# Side-chain chemistry of a nanobody against a BolA family transcriptional regulator

The site on this BolA family transcriptional regulator poses a mixed chemical problem. Aliphatic and aromatic side chains lie among arginines and histidines, next to a strand with an accessible backbone. A binder must cover the nonpolar surface while accommodating polar groups that are costly to shield from water.

Target sequence: MPVSSADIEAALREALAPQTLEVRDDSHLHAGHAGAREGRHFHVLVVSDRFNQLSRLKRHRLVYDALYLLIPRGIHALAIDARAPGD

Starting nanobody sequence: EVQLLESGGGEVQPGGSLRLSCAASGFALEDYPMSWYRQAPGKQREWVSVIAPNGARDYAESVKGRFTISRDNAKNTLYLQMSSLRAEDTAVYYCVRHDREISGDVVRVETYWGQGTLVTVKP

Here is the predicted structure of the unmutated complex.
């Protein structure tokens, strides 16, 4: 089964307990992308206390780590907007 | 140089067992999500199993309860223990490393594939 935005939402809610979560499937914007295997492109907006005092790089790692088990099921790219509540 | 070298494939009777190995070099395999995929003749590649850096594991529904993914970090080797094999498990099995590349606010997933090892389950 291809990965869906709902799968990503469920994983992020469980791992990050976000105050705000929006997941958008942007795959149509990348159709015909050269190179590898067919994969899906997602945009993620996530607001979570887990991001407090973390750099953007560390925030991206937390998002990616939450999705480790879904990555092989077809995630090709994640555009990540990760915010703490007071940002 | 990154290399993934699969071994352990062969012929087996239905109900039999095999253990596939994937020797990794050029990187520490525990730092990346690692998967097994397979491709049966005339079919598309399908994901079989993943092990994450934190040790979490998952399996395709078709192999749950029969296959176990594991790794030995000291040997830098990924394993797939296959039991209760069926004819539909016949395929070339591939070891795959899932990379990430960060560019601005985008994390791209890149994949690196081994050469594959053939498993044939006799009808």
């Amino acid at each position: 089964m291809p990965v869906s935005s709902a799968d990503i939402e469920a994983a992020l809610r469980e791992a990050l307990a976000p105050q705000t979560l929006e997941v958008r499937d942007d795959s149509h914007l990348h159709a015909g992308h050269a190179g590898a295997r067919e994969g899906r492109h997602f945009h993620v907006l996530v607001v979570s206390d887990r991001f407090n005092q973390l750099s953007r790089l560390k925030r991206h790692r937390l998002v990616y780590d939450a999705l480790y088990l879904l990555i092989p099921r077809g995630i090709h790219a994640l555009a990540i907007d990760a915010r703490a509540p007071g940002d | 140089e990154v290399q993934l070298l699969e071994s352990g494939g062969g012929e087996v009777q239905p109900g039999g067992s095999l253990r596939l190995s994937c020797a990794a070099s050029g990187f520490a395999l525990e730092d990346y999500p690692m998967s097994w995929y397979r491709q049966a003749p005339g079919k598309q590649r399908e994901w079989v199993s993943v092990i994450a850096p934190n040790g979490a594991r998952d399996y395709a529904e078709s192999v749950k309860g029969r296959f176990t993914i594991s790794r030995d970090n000291a040997k830098n080797t990924l394993y797939l223990q296959m039991s209760s094999l069926r004819a539909e498990d016949t395929a070339v099995y591939y070891c795959v490393r899932h990379d990430r590349e960060i560019s601005g606010d985008v994390v791209r997933v890149e994949t690196y594939w081994g050469q594959g090892t053939l498993v044939t389950v006799k009808p």

All structures and binding effects described here come from computation rather than measurement. Numbering is sequential along each chain and follows no antibody scheme. Mutations are always in the nanobody, and each candidate is made from and compared with the reference, the best design so far.

## 1. D105N

D105N in CDR3 leaves predicted binding essentially unchanged. Both aspartate and asparagine form a main-chain hydrogen bond with target I80, an interaction that needs no side-chain charge. The starting design remains the reference.

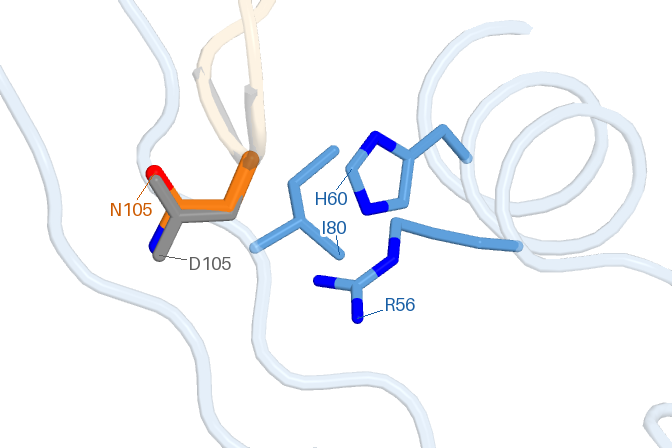
D105N near target R56, H60 and I80, with the old side chain gray, the new one orange and target residues blue. In every panel, a dashed line is a polar contact in that particular model; some don't hold up in repeat predictions, and the text doesn't count them.

## 2. I102R

Predicted affinity rises with I102R in CDR3, and this candidate becomes the reference. Isoleucine contacts only target L57, whereas arginine also lies against target H60 and hydrogen-bonds to it. A long aliphatic stem with a polar tip appears to suit this pair well enough to offset the nearby positive charge of target R56.

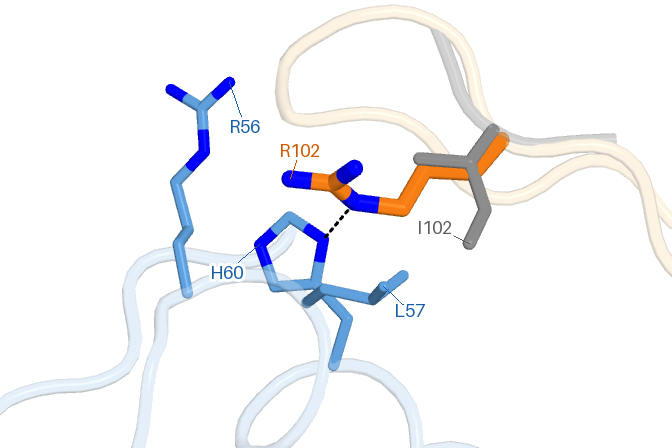
I102R with target R56, L57 and H60.

## 3. R57S

The CDR2 mutation R57S is computed to be neutral and is not retained. Either side chain only grazes target L69, so shortening the residue and removing its charge probably sacrifices little.

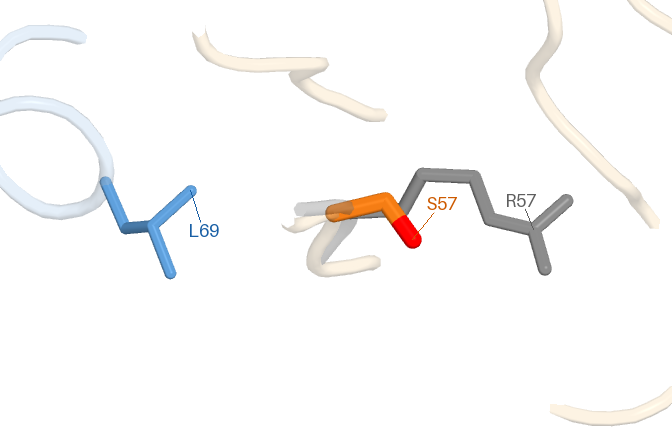
R57S beside target L69.

## 4. V50E

V50E in CDR2 is predicted to weaken binding greatly. Valine rests against target L69 and P72. The mutant cannot be placed reliably on the target, so its contacts are unknown, but burying a carboxylate against these nonpolar residues is a likely penalty.

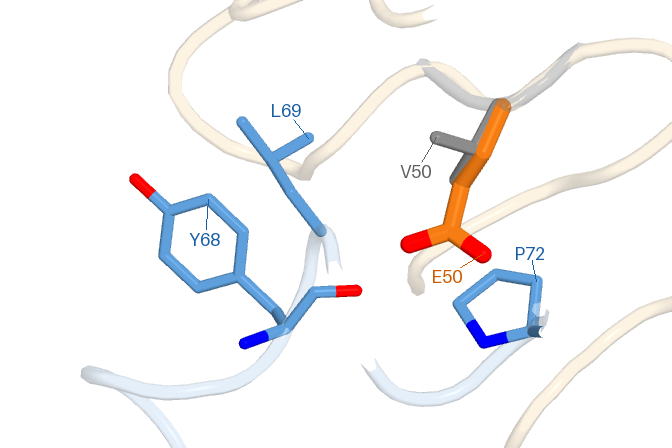
V50E laid onto the reference pose, with target Y68, L69 and P72.

## 5. S35K

With S35K in CDR1, predicted affinity falls sharply. Serine makes only marginal contact with target P72, and the lysine variant yields no dependable model of the complex. A long, charged side chain may find neither room nor a partner here.

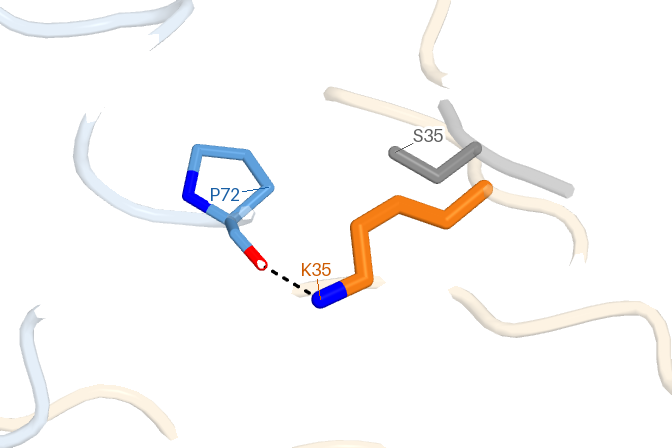
S35K beside target P72.

## 6. R100F

R100F in CDR3 is computed to be unfavorable. Phenylalanine preserves contact with target R61 and Y64 and removes a positive charge from beside R61, but nanobody H98 loses contact with target I71. Any electrostatic relief seems outweighed, perhaps by this neighboring loss.

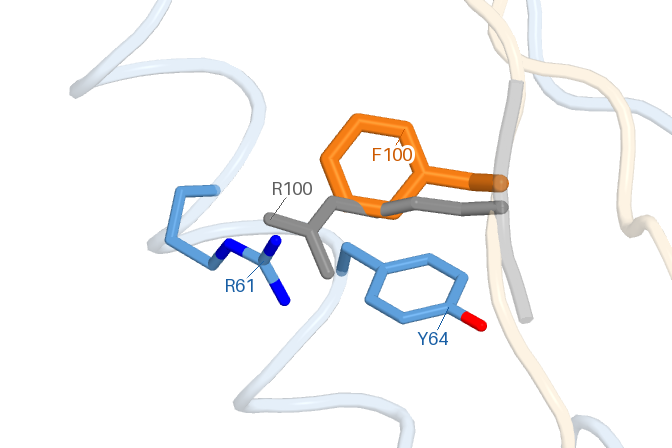
R100F with target R61 and Y64.

## 7. G104Y

Predicted binding is strongly reduced by G104Y in CDR3. Glycine scarcely reaches target R56 and H60, while tyrosine leans on R56 and gains a backbone-mediated hydrogen bond to H60. However, nanobody R102 loses its own bond to H60 and its proximity to R56, suggesting that the added bulk displaces a more valuable interaction.

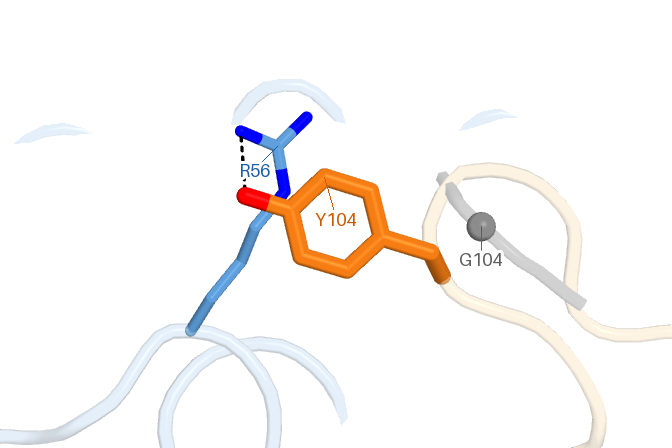
G104Y beside target R56.

## 8. H98F and V109Y

Combining H98F and V109Y in CDR3 has a negative predicted effect. Position 98 still contacts target I71 and P72. Y109 keeps the contacts with target I71 and I75 and the main-chain bond to H76, trades side-chain packing against H76 for L78, and gains another hydrogen bond to H76. These contacts do not explain the decline, and neither mutation is isolated.

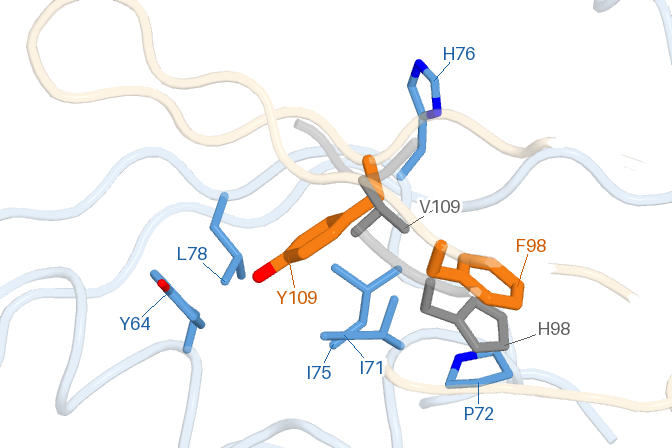
H98F and V109Y with target Y64, I71, P72, I75, H76 and L78.

## 9. V107I

V107I in CDR3 is predicted to strengthen binding and joins I102R in the reference. Like valine, isoleucine sits among target H60, Y64 and I80 and pairs its backbone with target L78. Nanobody D105 also gains contact with H60. The extra carbon plausibly fills the space better while preserving the β-branching that favors an extended backbone.

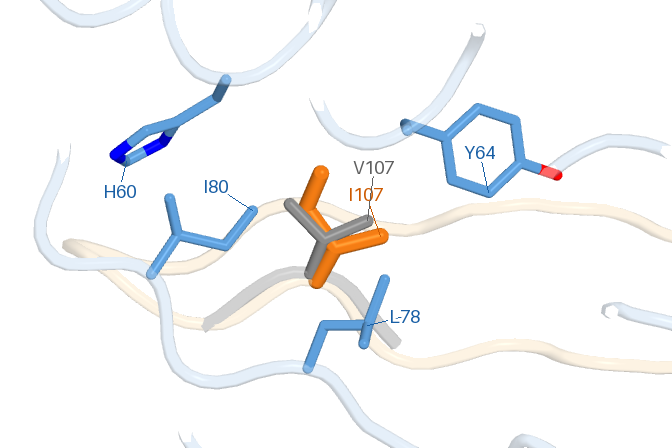
V107I with target H60, Y64, L78 and I80.

## 10. H98F and R100H

With H98F and R100H together in CDR3, predicted binding is improved, and both enter the reference. F98 presents a less polar ring than histidine to target I71 and P72. H100 keeps contact with target Y64 without placing arginine's charge near target R61. Either change could contribute. Because H98F is shared with candidate 8, V109Y becomes the likelier cause of that decline.

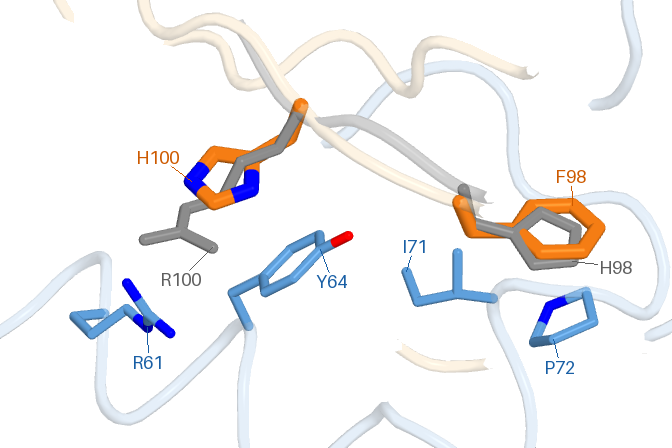
H98F and R100H with target R61, Y64, I71 and P72.

## 11. D105N

On the updated reference, D105N makes no appreciable difference to predicted affinity. Aspartate now forms a salt bridge with target R56 and touches target H60, while asparagine keeps only the main-chain bond to target I80. The salt bridge apparently contributes little overall, as is common when water competes for the charges. D105 stays.

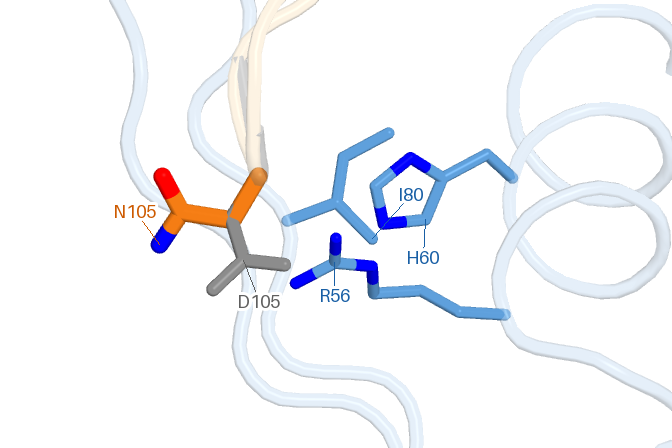
D105N with target R56, H60 and I80.

## 12. P33L and D105N

Pairing P33L in CDR1 with D105N is computed to be about neutral, and neither is adopted. Leucine extends proline's contact with target Y68 to I71 and P72, but nanobody V109 loses contact with target I75. N105 replaces the salt bridge to target R56 with a hydrogen bond and keeps its backbone pairing. Gains and losses may cancel.

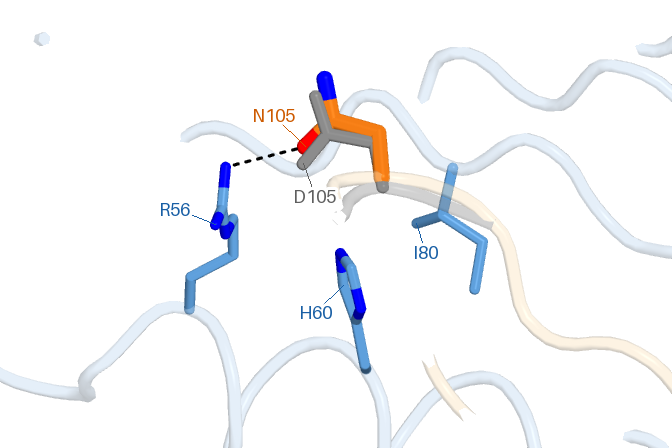
D105N shown with target R56, H60 and I80.

## 13. R102H

Predicted affinity falls with R102H. Histidine still touches target L57 and H60 but lacks arginine's hydrogen bond to H60. Removing the like charge near target R56 does not compensate, which suggests that arginine's reach and bonding geometry matter more.

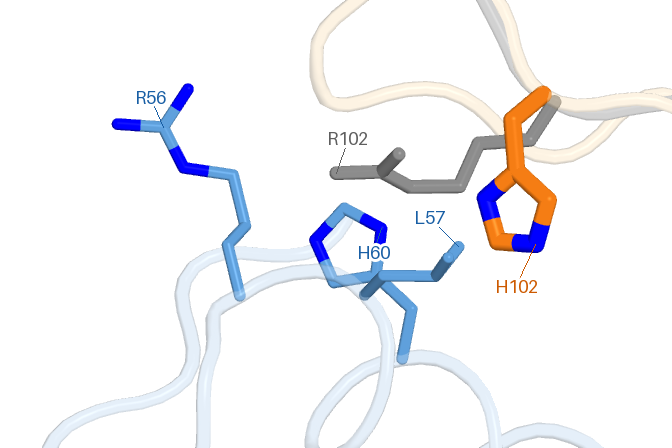
R102H with target R56, L57 and H60.

## 14. R102H and I107L

R102H combined with I107L is computed to be highly unfavorable. Here H102 does hydrogen-bond to target H60, so that bond alone is insufficient. L107 retains its backbone pairing and its contacts with target Y64 and I80 but shifts from H60 to L78, and nanobody D105 also loses contact with H60. The decline exceeds that of R102H alone, implying that leucine's branching fits less well.

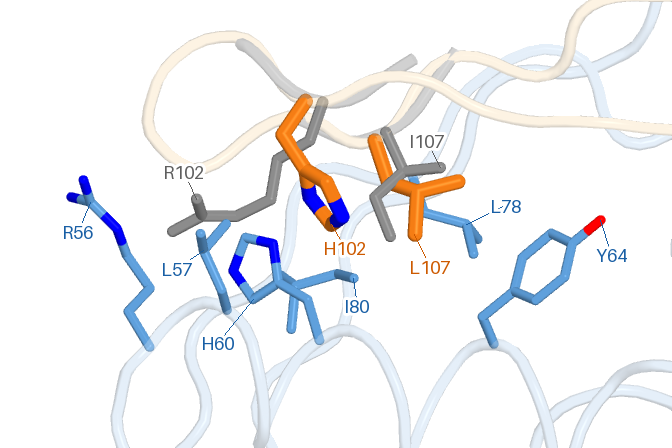
R102H and I107L with target R56, L57, H60, Y64, L78 and I80.

## 15. H100F and R102Y

The predicted effect of H100F with R102Y is strongly negative. F100 touches target R61 as well as Y64, while Y102 stays against target L57 and H60 without arginine's hydrogen bond. That loss may contribute, but this candidate cannot separate the two mutations.

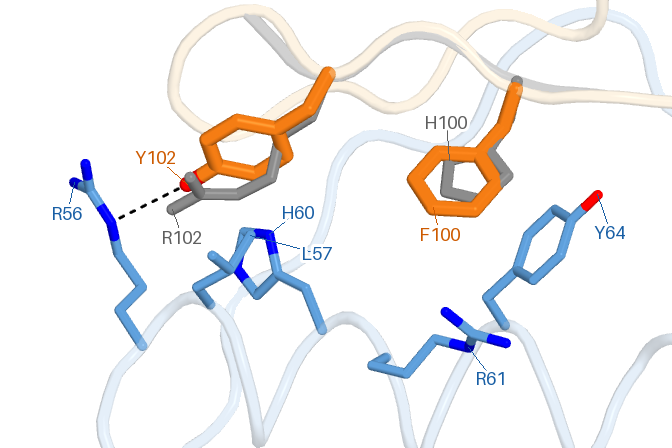
H100F and R102Y with target R56, L57, H60, R61 and Y64.

## 16. P33L

P33L alone leaves predicted binding about level, so proline stays. Leucine again reaches beyond target Y68 to I71 and P72, while nanobody V109 again loses target I75. The broader contact in CDR1 seems to be paid for in CDR3.

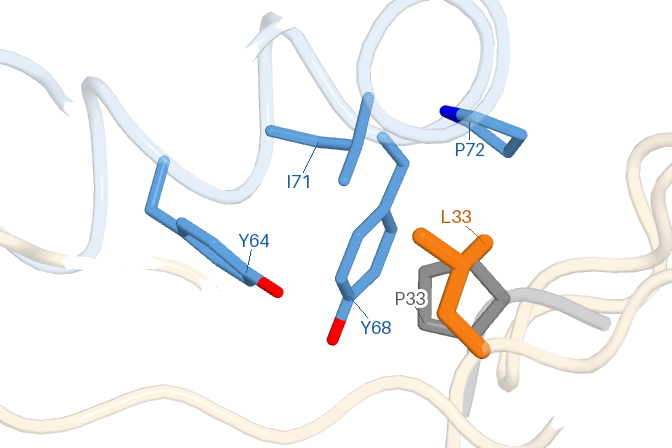
P33L with target Y64, Y68, I71 and P72.

## 17. R102Y

R102Y by itself is predicted to weaken binding severely. Tyrosine maintains contact with target L57 and H60 but forfeits the hydrogen bond to H60, and its rigid ring probably adapts less well than arginine's flexible chain. This mutation could by itself account for the decline in candidate 15.

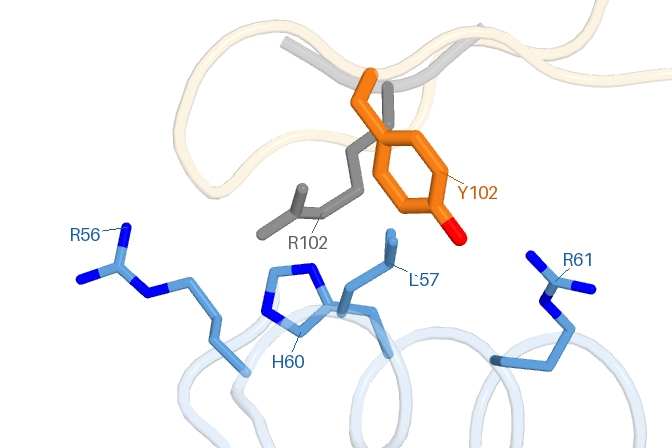
R102Y with target R56, L57, H60 and R61.

## The final design and what the target favors

Candidate 10 is the best design overall, carrying H98F, R100H, I102R and V107I. Its predicted binding is greatly improved over the start, and its interface is modelled with confidence.

Final nanobody sequence: EVQLLESGGGEVQPGGSLRLSCAASGFALEDYPMSWYRQAPGKQREWVSVIAPNGARDYAESVKGRFTISRDNAKNTLYLQMSSLRAEDTAVYYCVRFDHERSGDVIRVETYWGQGTLVTVKP

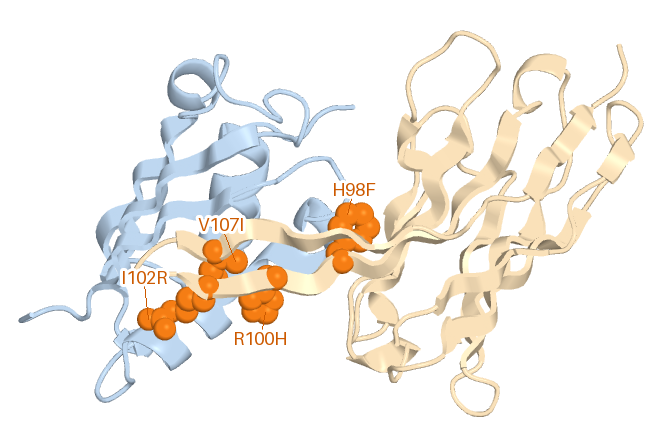
The final complex, with the target pale blue, the nanobody pale orange and side chains that differ from the start as orange spheres.

The predictions favor a CDR3 whose backbone pairs with target I80, L78 and H76 through nanobody positions 105, 107 and 109. Among the residues tried, they prefer isoleucine at 107 and a long, flexible, hydrogen-bonding arginine at 102, both contacting target H60. Nanobody F98 and H100 are favored as a pair, covering target I71, P72 and Y64. Glycine at 104 and, less certainly, valine at 109 are preferred to tyrosine.

Outside CDR3, the modelled interface covers target Y68, L69 and P72 with the largely nonpolar nanobody residues P33, W47, V50, A52, P53 and A56, while nanobody Y37 hydrogen-bonds to the backbone of P72. Nanobody positions 33, 57 and 105 tolerate the substitutions tried. The predictions argue against glutamate at 50, lysine at 35, phenylalanine at 100, aromatic rings at 102 and probably leucine at 107. Throughout, they favor preserving the CDR3 contacts around target H60 over adding new ones at their expense.